Redesigning a two-helix minibinder against a DUF4440 domain protein

The starting design is a 69-residue minibinder whose two helices, joined by a short loop, both lie against the target, a DUF4440 domain-containing protein from Ignavibacteria. Structures and outcomes alike are computed, read from predicted complexes judged at the interface, and none of them is measured.

Target sequence: MSPNEIIIKKERTILDRWITGDTFGFIEAAADEITYFDPGLEKRCTGKKEFQNWFSSFNGTFSFPDYELIDPQVQMHGDVGVLTFNFVGFMQDGSKEYWNSTEVYKLMEGEWKLIHSHWSQTKPKR
Starting design: MTRKEELEAAKKEARANDIAVKQILDDDELDSDAEEKLSEETKQELRELKDDYRALIVELQKQIEELEQ

A model of the two together, with the target as the first chain:
Amino acid sequence: MSPNEIIIKKERTILDRWITGDTFGFIEAAADEITYFDPGLEKRCTGKKEFQNWFSSFNGTFSFPDYELIDPQVQMHGDVGVLTFNFVGFMQDGSKEYWNSTEVYKLMEGEWKLIHSHWSQTKPKR
Amino acid sequence: MTRKEELEAAKKEARANDIAVKQILDDDELDSDAEEKLSEETKQELRELKDDYRALIVELQKQIEELEQ
């Protein structure tokens, strides 16, 4: 299995947990040095403590029916992989949410860890 | 098992099936050493199956919410 495939499958596993309301997939994947951007955060989240505080505050408070990852791509540079994709969330009321994401993974002690994540909401697809 | 527990179990199963279908499609697209590629017909059938599991998850959640009212 290529590093690209490993990284994409890790992201899917995290998102499969996320849509059930389980935020600990992201937390467990995070490196100590993680940085994070989200429209709900006014400032960059810096370090695993802040990241965990943010994600744990939502844990168990939501769920969605489904999501799709669209065109995931990984740019590999040594032990660092930059994963980008488009994302569609399928909401219970039949509406869709559209997001783009950049997830930077680094191979650390035999495990791919998330060192940066950025999620931005986009226009609804027609 | 209560009715709610039955519906929750069915939703979990549908979600697991949806995940499995997504992984089959993902493996076909991304696995650079795959010896056999899925036909376009098979891929389309799998996409339709995903849509069916999504619809089932939505319906099961509606029934769970009705029990909680």

In the starting model, the first binder helix runs along a target helix (Glu5 to Thr20) and reaches the loop and strand at Phe64 to Glu68. Its Lys22 pairs with the target's Asp66, and its Asp26 with the target's Arg12. The second binder helix covers Pro65, Phe90 and Gln92 of the target, with Arg54 between the target's Asp66 and Glu68. One awkward spot is visible: the binder's Asp18 sits near Asp66, acid beside acid. Every mutation below is in the binder, and each variant is compared with the reference, the best design so far.

1. Consider asparagine in place of Ile19, a first-helix residue that rests against the target's Asp16. Relative to the reference, the predicted affinity of this binder for the target is lowered, and by a wide margin. The model finds no placement it trusts, so no new contacts can be read. A likely factor is the exchange of a greasy side chain for a short polar one. The reference is unchanged.

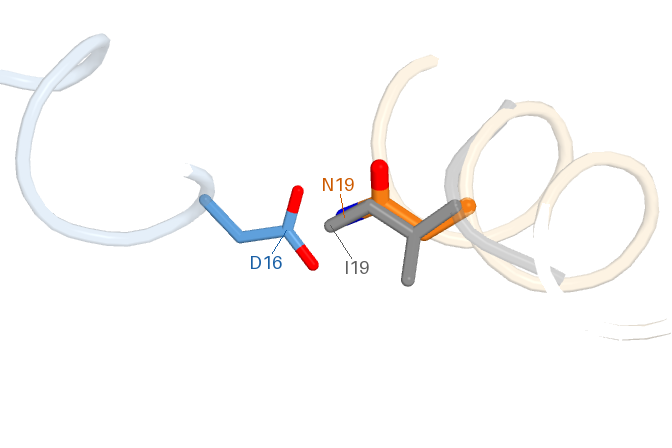
Asparagine in place of Ile19, with the old side chain in gray, the new one in orange and the target's Asp16 in blue. Here and below, any dashes link polar atoms that lie close in one sampled model; the text goes by what most predictions agree on, which may be fewer bonds.

2. This variant carries three mutations: glutamic acid in place of Asp26, tryptophan in place of Leu30 and leucine in place of Ile57. Asp26 pairs with the target's Arg12, Leu30 lies on Ile8, and Ile57 covers Pro65. If the binder takes on all three, its engagement with the target will likely be severely impaired. The predicted pose is too uncertain to interpret. Tryptophan's bulk may be hard to fit, but the trio cannot be separated. The reference stays.

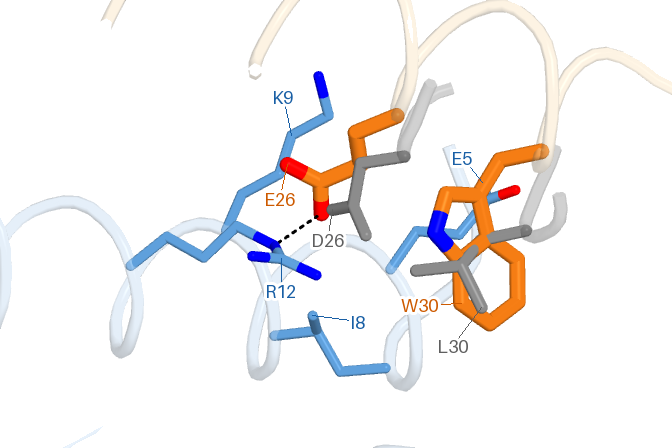
Tryptophan in place of Leu30 and glutamic acid in place of Asp26, near the target's Glu5, Ile8, Lys9 and Arg12.

3. Here the mutation is lysine in place of Gln61, which sits against the target's Gln92 from the second helix. With lysine in place, the target is predicted to be engaged far worse than by the reference. No reliable interface emerges. Lysine brings a charge to a spot where the neighbor is neutral, which may contribute. The reference is kept.

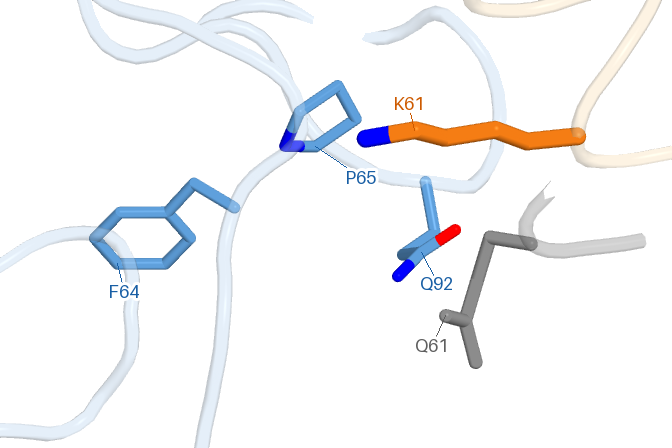
Lysine in place of Gln61, near the target's Phe64, Pro65 and Gln92.

4. Consider aspartic acid in place of Gln23, a first-helix residue with only marginal contact to the target's Lys9. Relative to the reference, the predicted affinity for the target is much lowered. The model offers no dependable pose. The contacts do not explain this, since an acid near a lysine would ordinarily be welcome. The reference does not move.

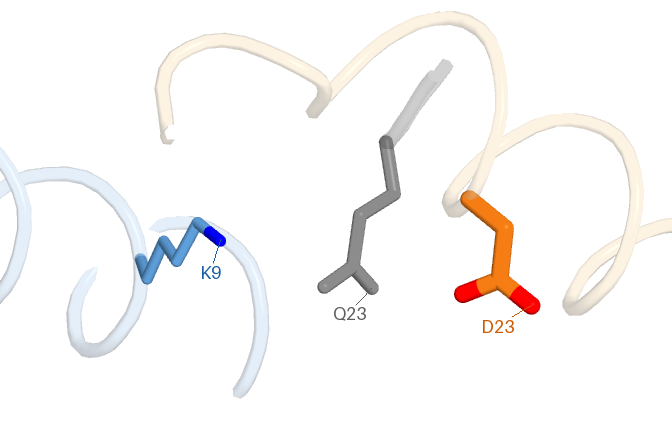
Aspartic acid in place of Gln23, near the target's Lys9.

5. Three first-helix mutations come together: glycine in place of Arg15, arginine in place of Lys22 and glutamic acid in place of Asp27. Arg15 lies against the target's Ile19 and Thr20 and hydrogen-bonds to the backbone of Phe64 and Pro65. Lys22 pairs with Asp66, and Asp27 pairs with Lys9 while sitting near Glu5. If the binder takes on this set, its engagement with the target will likely be heavily impaired. The new arrangement cannot be read with confidence. Two of the swaps keep their charge, so glycine, which removes a whole side chain, is the likelier suspect, though unproven. The reference remains.

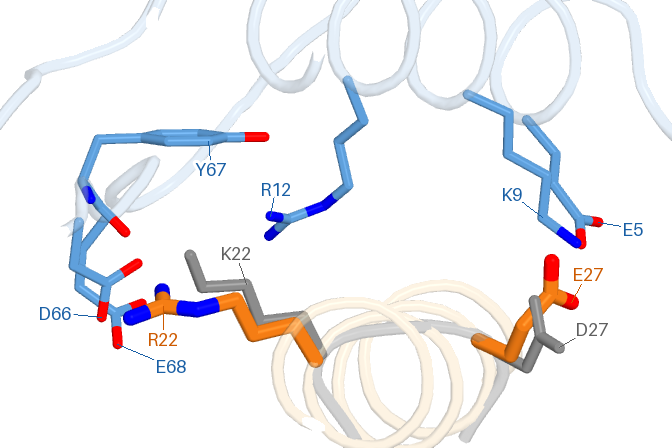
Arginine in place of Lys22 and glutamic acid in place of Asp27, near the target's Glu5, Lys9, Arg12, Asp66, Tyr67 and Glu68.

6. This variant has serine in place of Ile19, glutamine in place of Arg54 and valine in place of Ile57. Ile19 touches the target's Asp16, Arg54 pairs with Asp66 and Glu68 and lies on Phe90, and Ile57 covers Pro65. With these in place, the target is predicted to be engaged much worse than by the reference. No trustworthy pose results. The set gives up both greasy surface and a positive charge facing two acids, and the shares cannot be divided. The reference is retained.

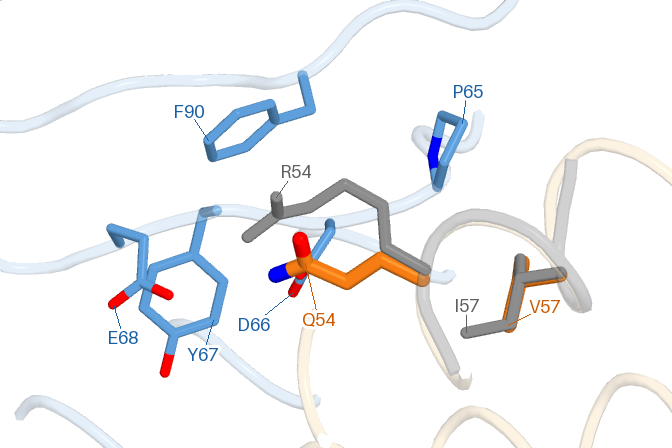
Glutamine in place of Arg54 and valine in place of Ile57, near the target's Pro65, Asp66, Tyr67, Glu68 and Phe90.

7. Consider leucine in place of Lys22, which pairs with the target's Asp66 and hydrogen-bonds to the backbone of Tyr67. Relative to the reference, the predicted affinity for the target is lowered by a large amount. The modelled complex is not settled enough to show contacts. Leucine can neither pair with an acid nor hydrogen-bond through its side chain, a probable cause. The reference holds.

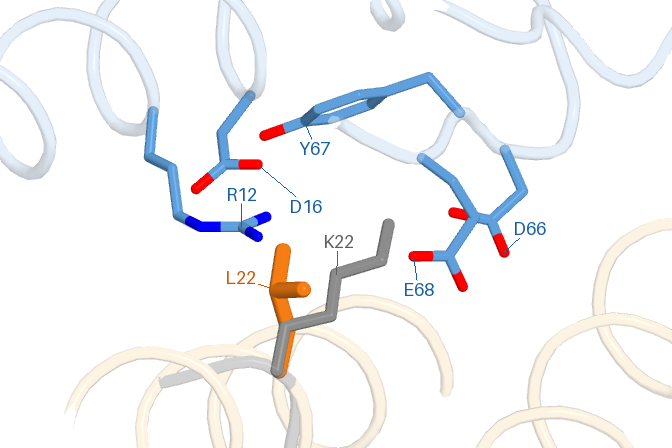
Leucine in place of Lys22, near the target's Arg12, Asp16, Asp66, Tyr67 and Glu68.

8. The mutation is asparagine in place of Arg54, the second-helix residue that pairs with the target's Asp66 and Glu68 and lies on Phe90. If the binder takes on this change, its engagement with the target will likely be greatly impaired. Once more the placement is unreliable. Asparagine is short and uncharged, so it probably replaces neither the ion pairs nor the contact with the ring. The reference is as before.

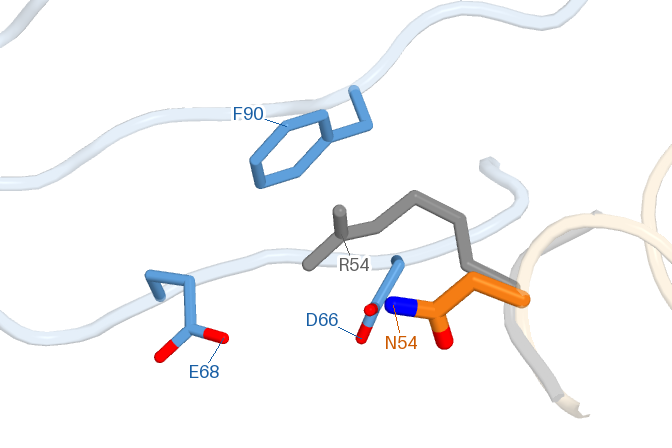
Asparagine in place of Arg54, near the target's Asp66, Glu68 and Phe90.

9. In this variant tyrosine stands in place of Val58, whose side chain meets the target's Pro65 and whose backbone hydrogen-bonds to Gln92. With tyrosine in place, the target is predicted to be engaged far worse than by the reference. The model commits to no clear pose. A large ring may not fit where a small side chain did. The reference carries on unaltered.

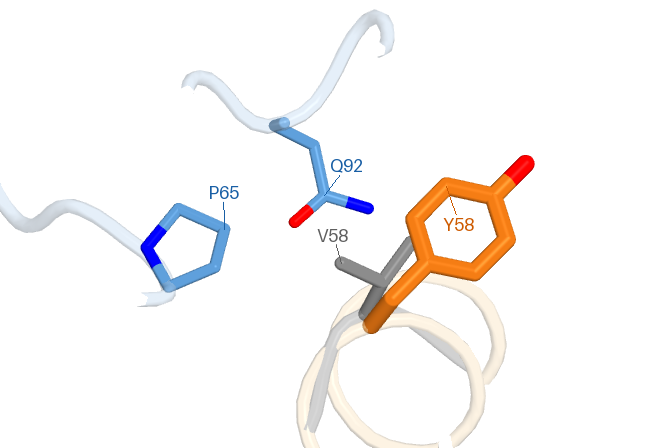
Tyrosine in place of Val58, near the target's Pro65 and Gln92.

10. Consider methionine in place of Arg15, tyrosine in place of Asp26 and glycine in place of Leu30. Arg15 holds the target's Ile19, Thr20 and the backbone at Phe64 and Pro65; Asp26 pairs with Arg12; Leu30 lies on Ile8. Relative to the reference, the predicted affinity for the target is drastically lowered. No contacts can be assigned with confidence. Losing the acid that faces Arg12 and the greasy side chain on Ile8 could both matter, but nothing here isolates either. The reference stands.

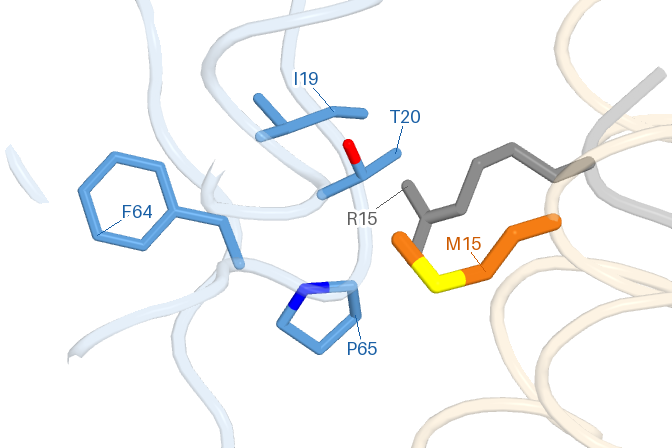
Methionine in place of Arg15, near the target's Ile19, Thr20, Phe64 and Pro65.

11. Here proline replaces Asp18, leucine replaces Asp27 and serine replaces Asp31. Asp18 sits near the target's Asp66, Asp27 pairs with Lys9, and both Asp27 and Asp31 lie close to Glu5. If the binder takes on these mutations, its engagement with the target will likely be profoundly impaired. The predicted interface is unresolved. Proline tends to disrupt helices, and may outweigh any relief from removing acids, though the three remain entangled. The reference is not replaced.

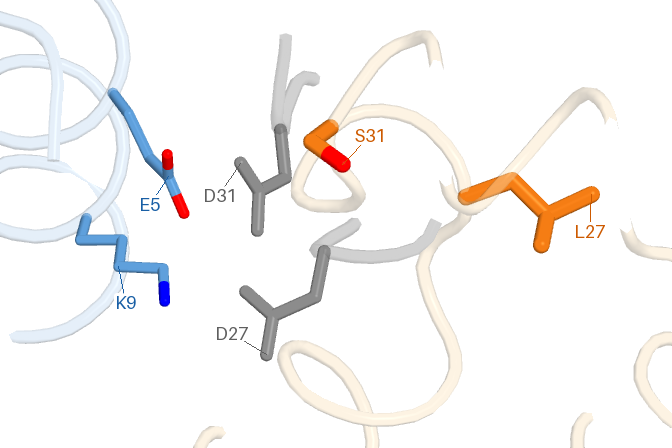
Leucine in place of Asp27 and serine in place of Asp31, near the target's Glu5 and Lys9.

12. The mutation is alanine in place of Gln61, the neighbor of the target's Gln92. With alanine in place, the target is predicted to be engaged much worse than by the reference. The pose is again too doubtful to describe. Alanine lacks the amide and most of the side chain, so the contact with Gln92 probably shrinks, yet that alone hardly accounts for so large a drop. The reference persists.

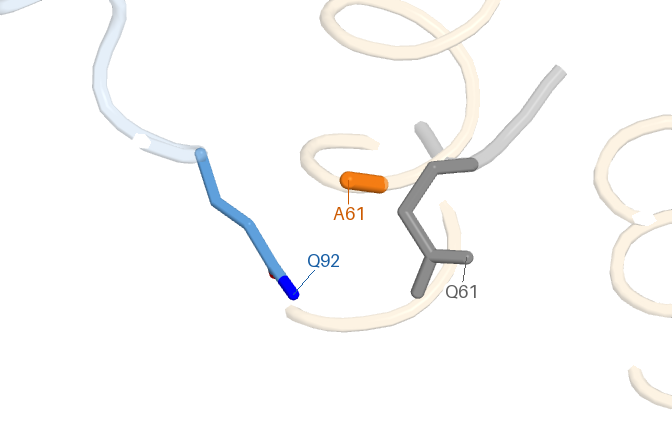
Alanine in place of Gln61, near the target's Gln92.

13. Consider valine in place of Ile57, which covers the target's Pro65. Relative to the reference, the predicted affinity for the target is strongly lowered. The model gives no firm placement. Valine is slightly smaller and may cover Pro65 less well, but the size of the effect is surprising for so mild a change. The reference is still the starting design.

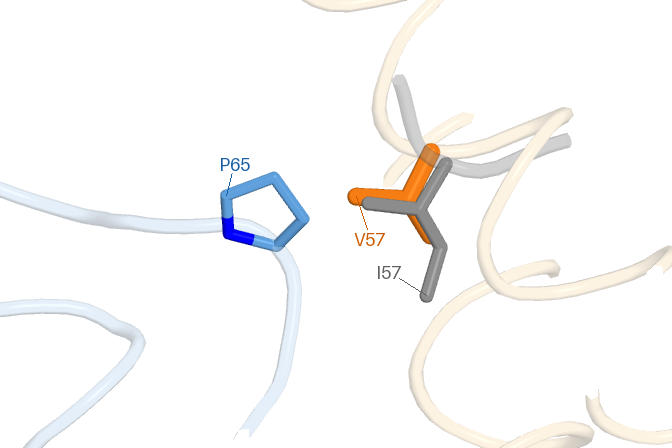
Valine in place of Ile57, near the target's Pro65.

14. This variant has histidine in place of Asp18, the acid near the target's Asp66. If the binder takes on this mutation, its engagement with the target will likely be enhanced. Histidine now lies against Asp66 and hydrogen-bonds to it, probably because a clash of like charges is gone. Nearby, Lys22 trades its pairing with Asp66 for one with Asp16, Arg15 gains contact with Pro65, and Lys50 loses its pairing with Glu68. This variant becomes the reference.

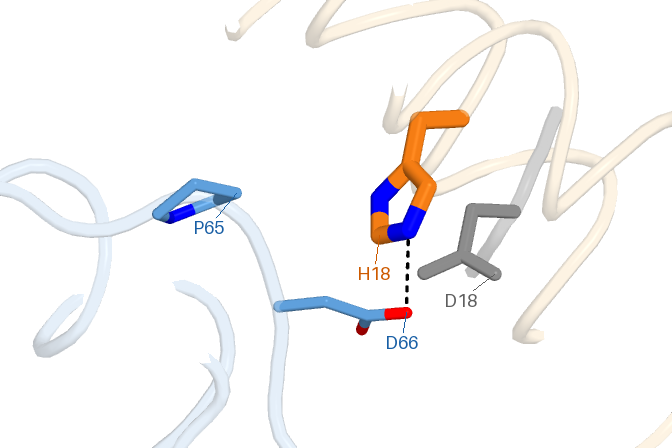
Histidine in place of Asp18, near the target's Pro65 and Asp66.

15. On top of His18 come aspartic acid in place of Arg15, arginine in place of Lys22 and glutamic acid in place of Asp27. Arg15 touches the target's Ile19, Thr20 and Pro65 and the backbone at Phe64 and Pro65; Lys22 pairs with Asp16 and contacts Tyr67; Asp27 pairs with Lys9. With these in place, the target is predicted to be engaged better than by the reference. Arg22 pairs with both Asp16 and Asp66, Glu27 keeps Lys9, and Lys50 regains Glu68, while Asp15 keeps only Thr20. Arginine's added acid pairing is a plausible gain, but the three mutations are not separated. All three are carried forward.

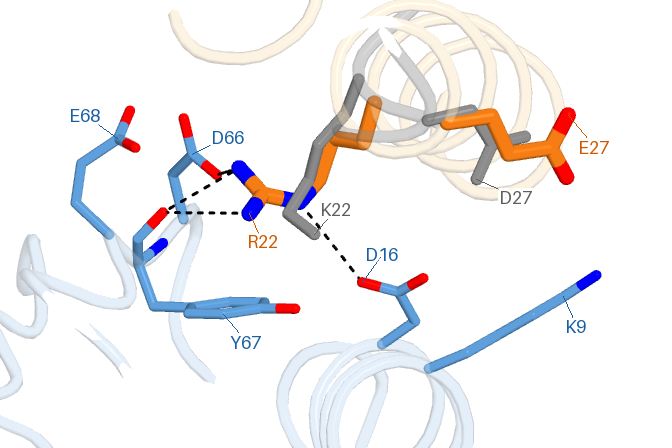
Arginine in place of Lys22 and glutamic acid in place of Asp27, near the target's Lys9, Asp16, Asp66, Tyr67 and Glu68.

16. Consider tyrosine in place of Arg54, which in the reference pairs with the target's Asp66 and touches Pro65 and Phe90. Relative to the reference, the predicted affinity for the target is raised. The binder shifts on the surface. Tyr54 lies against Phe90, Met91 and Gly94 and hydrogen-bonds to the backbone of Met91 and Ser95, while His18 leaves Asp66 for Phe90. An aromatic side chain that can also hydrogen-bond seems to suit this mixed surface. The variant is the new reference.

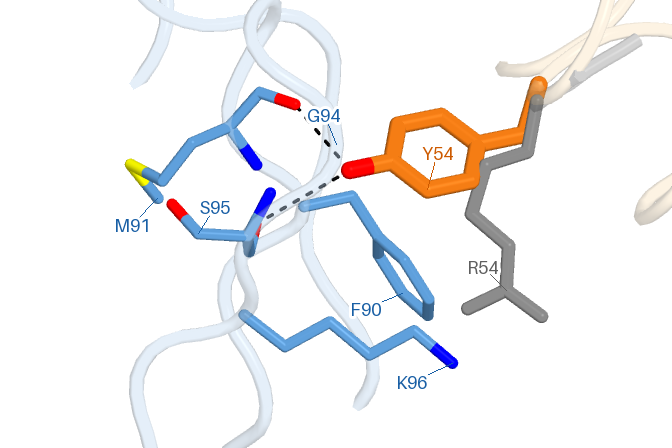
Tyrosine in place of Arg54, near the target's Phe90, Met91, Gly94, Ser95 and Lys96.

17. Three mutations are added: methionine in place of Asp15, arginine in place of His18 and arginine in place of the binder's Ile19. Asp15 has little contact beyond a brush with the target's Pro65, His18 lies on Phe90, and the binder's Ile19 meets the target's Ile19 and Asp66. If the binder takes on this set, its engagement with the target will likely be enhanced. Met15 covers Pro65, Arg18 pairs with Asp66 and Glu68, and Arg19 keeps its neighbors while hydrogen-bonding to the backbone of Phe64 and Pro65. Positive charge facing acids is a likely contributor, though credit cannot be divided. This variant becomes the reference.

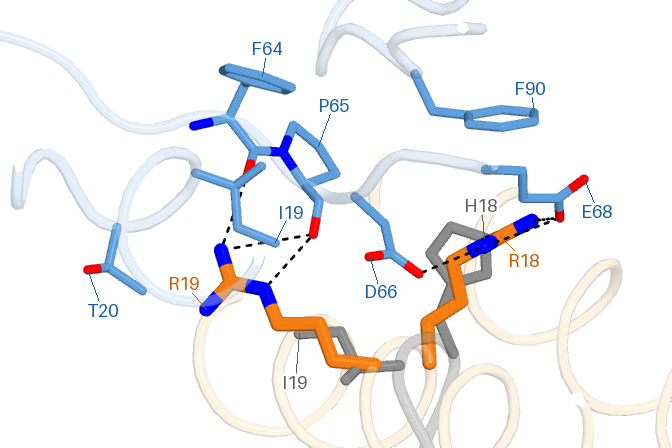
Arginine in place of Ile19 and arginine in place of His18, near the target's Ile19, Thr20, Phe64, Pro65, Asp66, Glu68 and Phe90.

This last variant is the best design overall, predicted to engage the target far better than the starting design and with a confident modelled interface.

Final design: MTRKEELEAAKKEAMANRRAVRQILDEDELDSDAEEKLSEETKQELRELKDDYYALIVELQKQIEELEQ

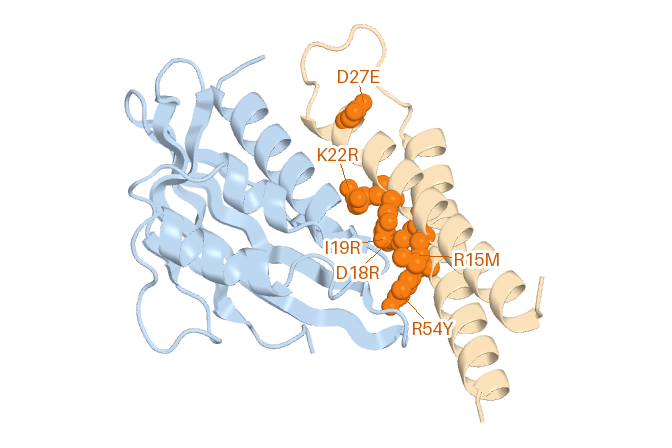
The whole final complex, with the target in pale blue, the binder in pale orange and the side chains that differ from the start as orange spheres.

What this target wants from a binder

The predictions favor positive charge on the first helix where it faces the target's Asp16, Asp66 and Glu68. Position 22 should stay basic: leucine alone fails badly there in the models, while arginine is part of the best design. Position 18 should not be acidic. Histidine helps on its own, and arginine serves in the final set. At position 19, asparagine alone is strongly disfavored, whereas arginine appears in a successful trio, so a long side chain that can reach the backbone of Phe64 and Pro65 looks preferable to a short polar one.

On the second helix, position 54 favors tyrosine against Phe90, Met91 and Gly94, and asparagine is a poor choice. The models also favor keeping Ile57, Val58 and Gln61, since valine, tyrosine, and either lysine or alanine, respectively, are each costly alone. Gln23 is best kept too; in the final model it hydrogen-bonds to the target's Asp16, which an acid might repel.

Other positions are less certain because their mutations were only tried in groups. Methionine at 15 covers Pro65 in the final design but also appears in a failed set. Asp26 facing Arg12, an acid at 27 facing Lys9, and Leu30 near Ile8 all look worth keeping. The single mutations that fail were all tested on the starting design, before position 18 changed, so their cost in the final design remains open.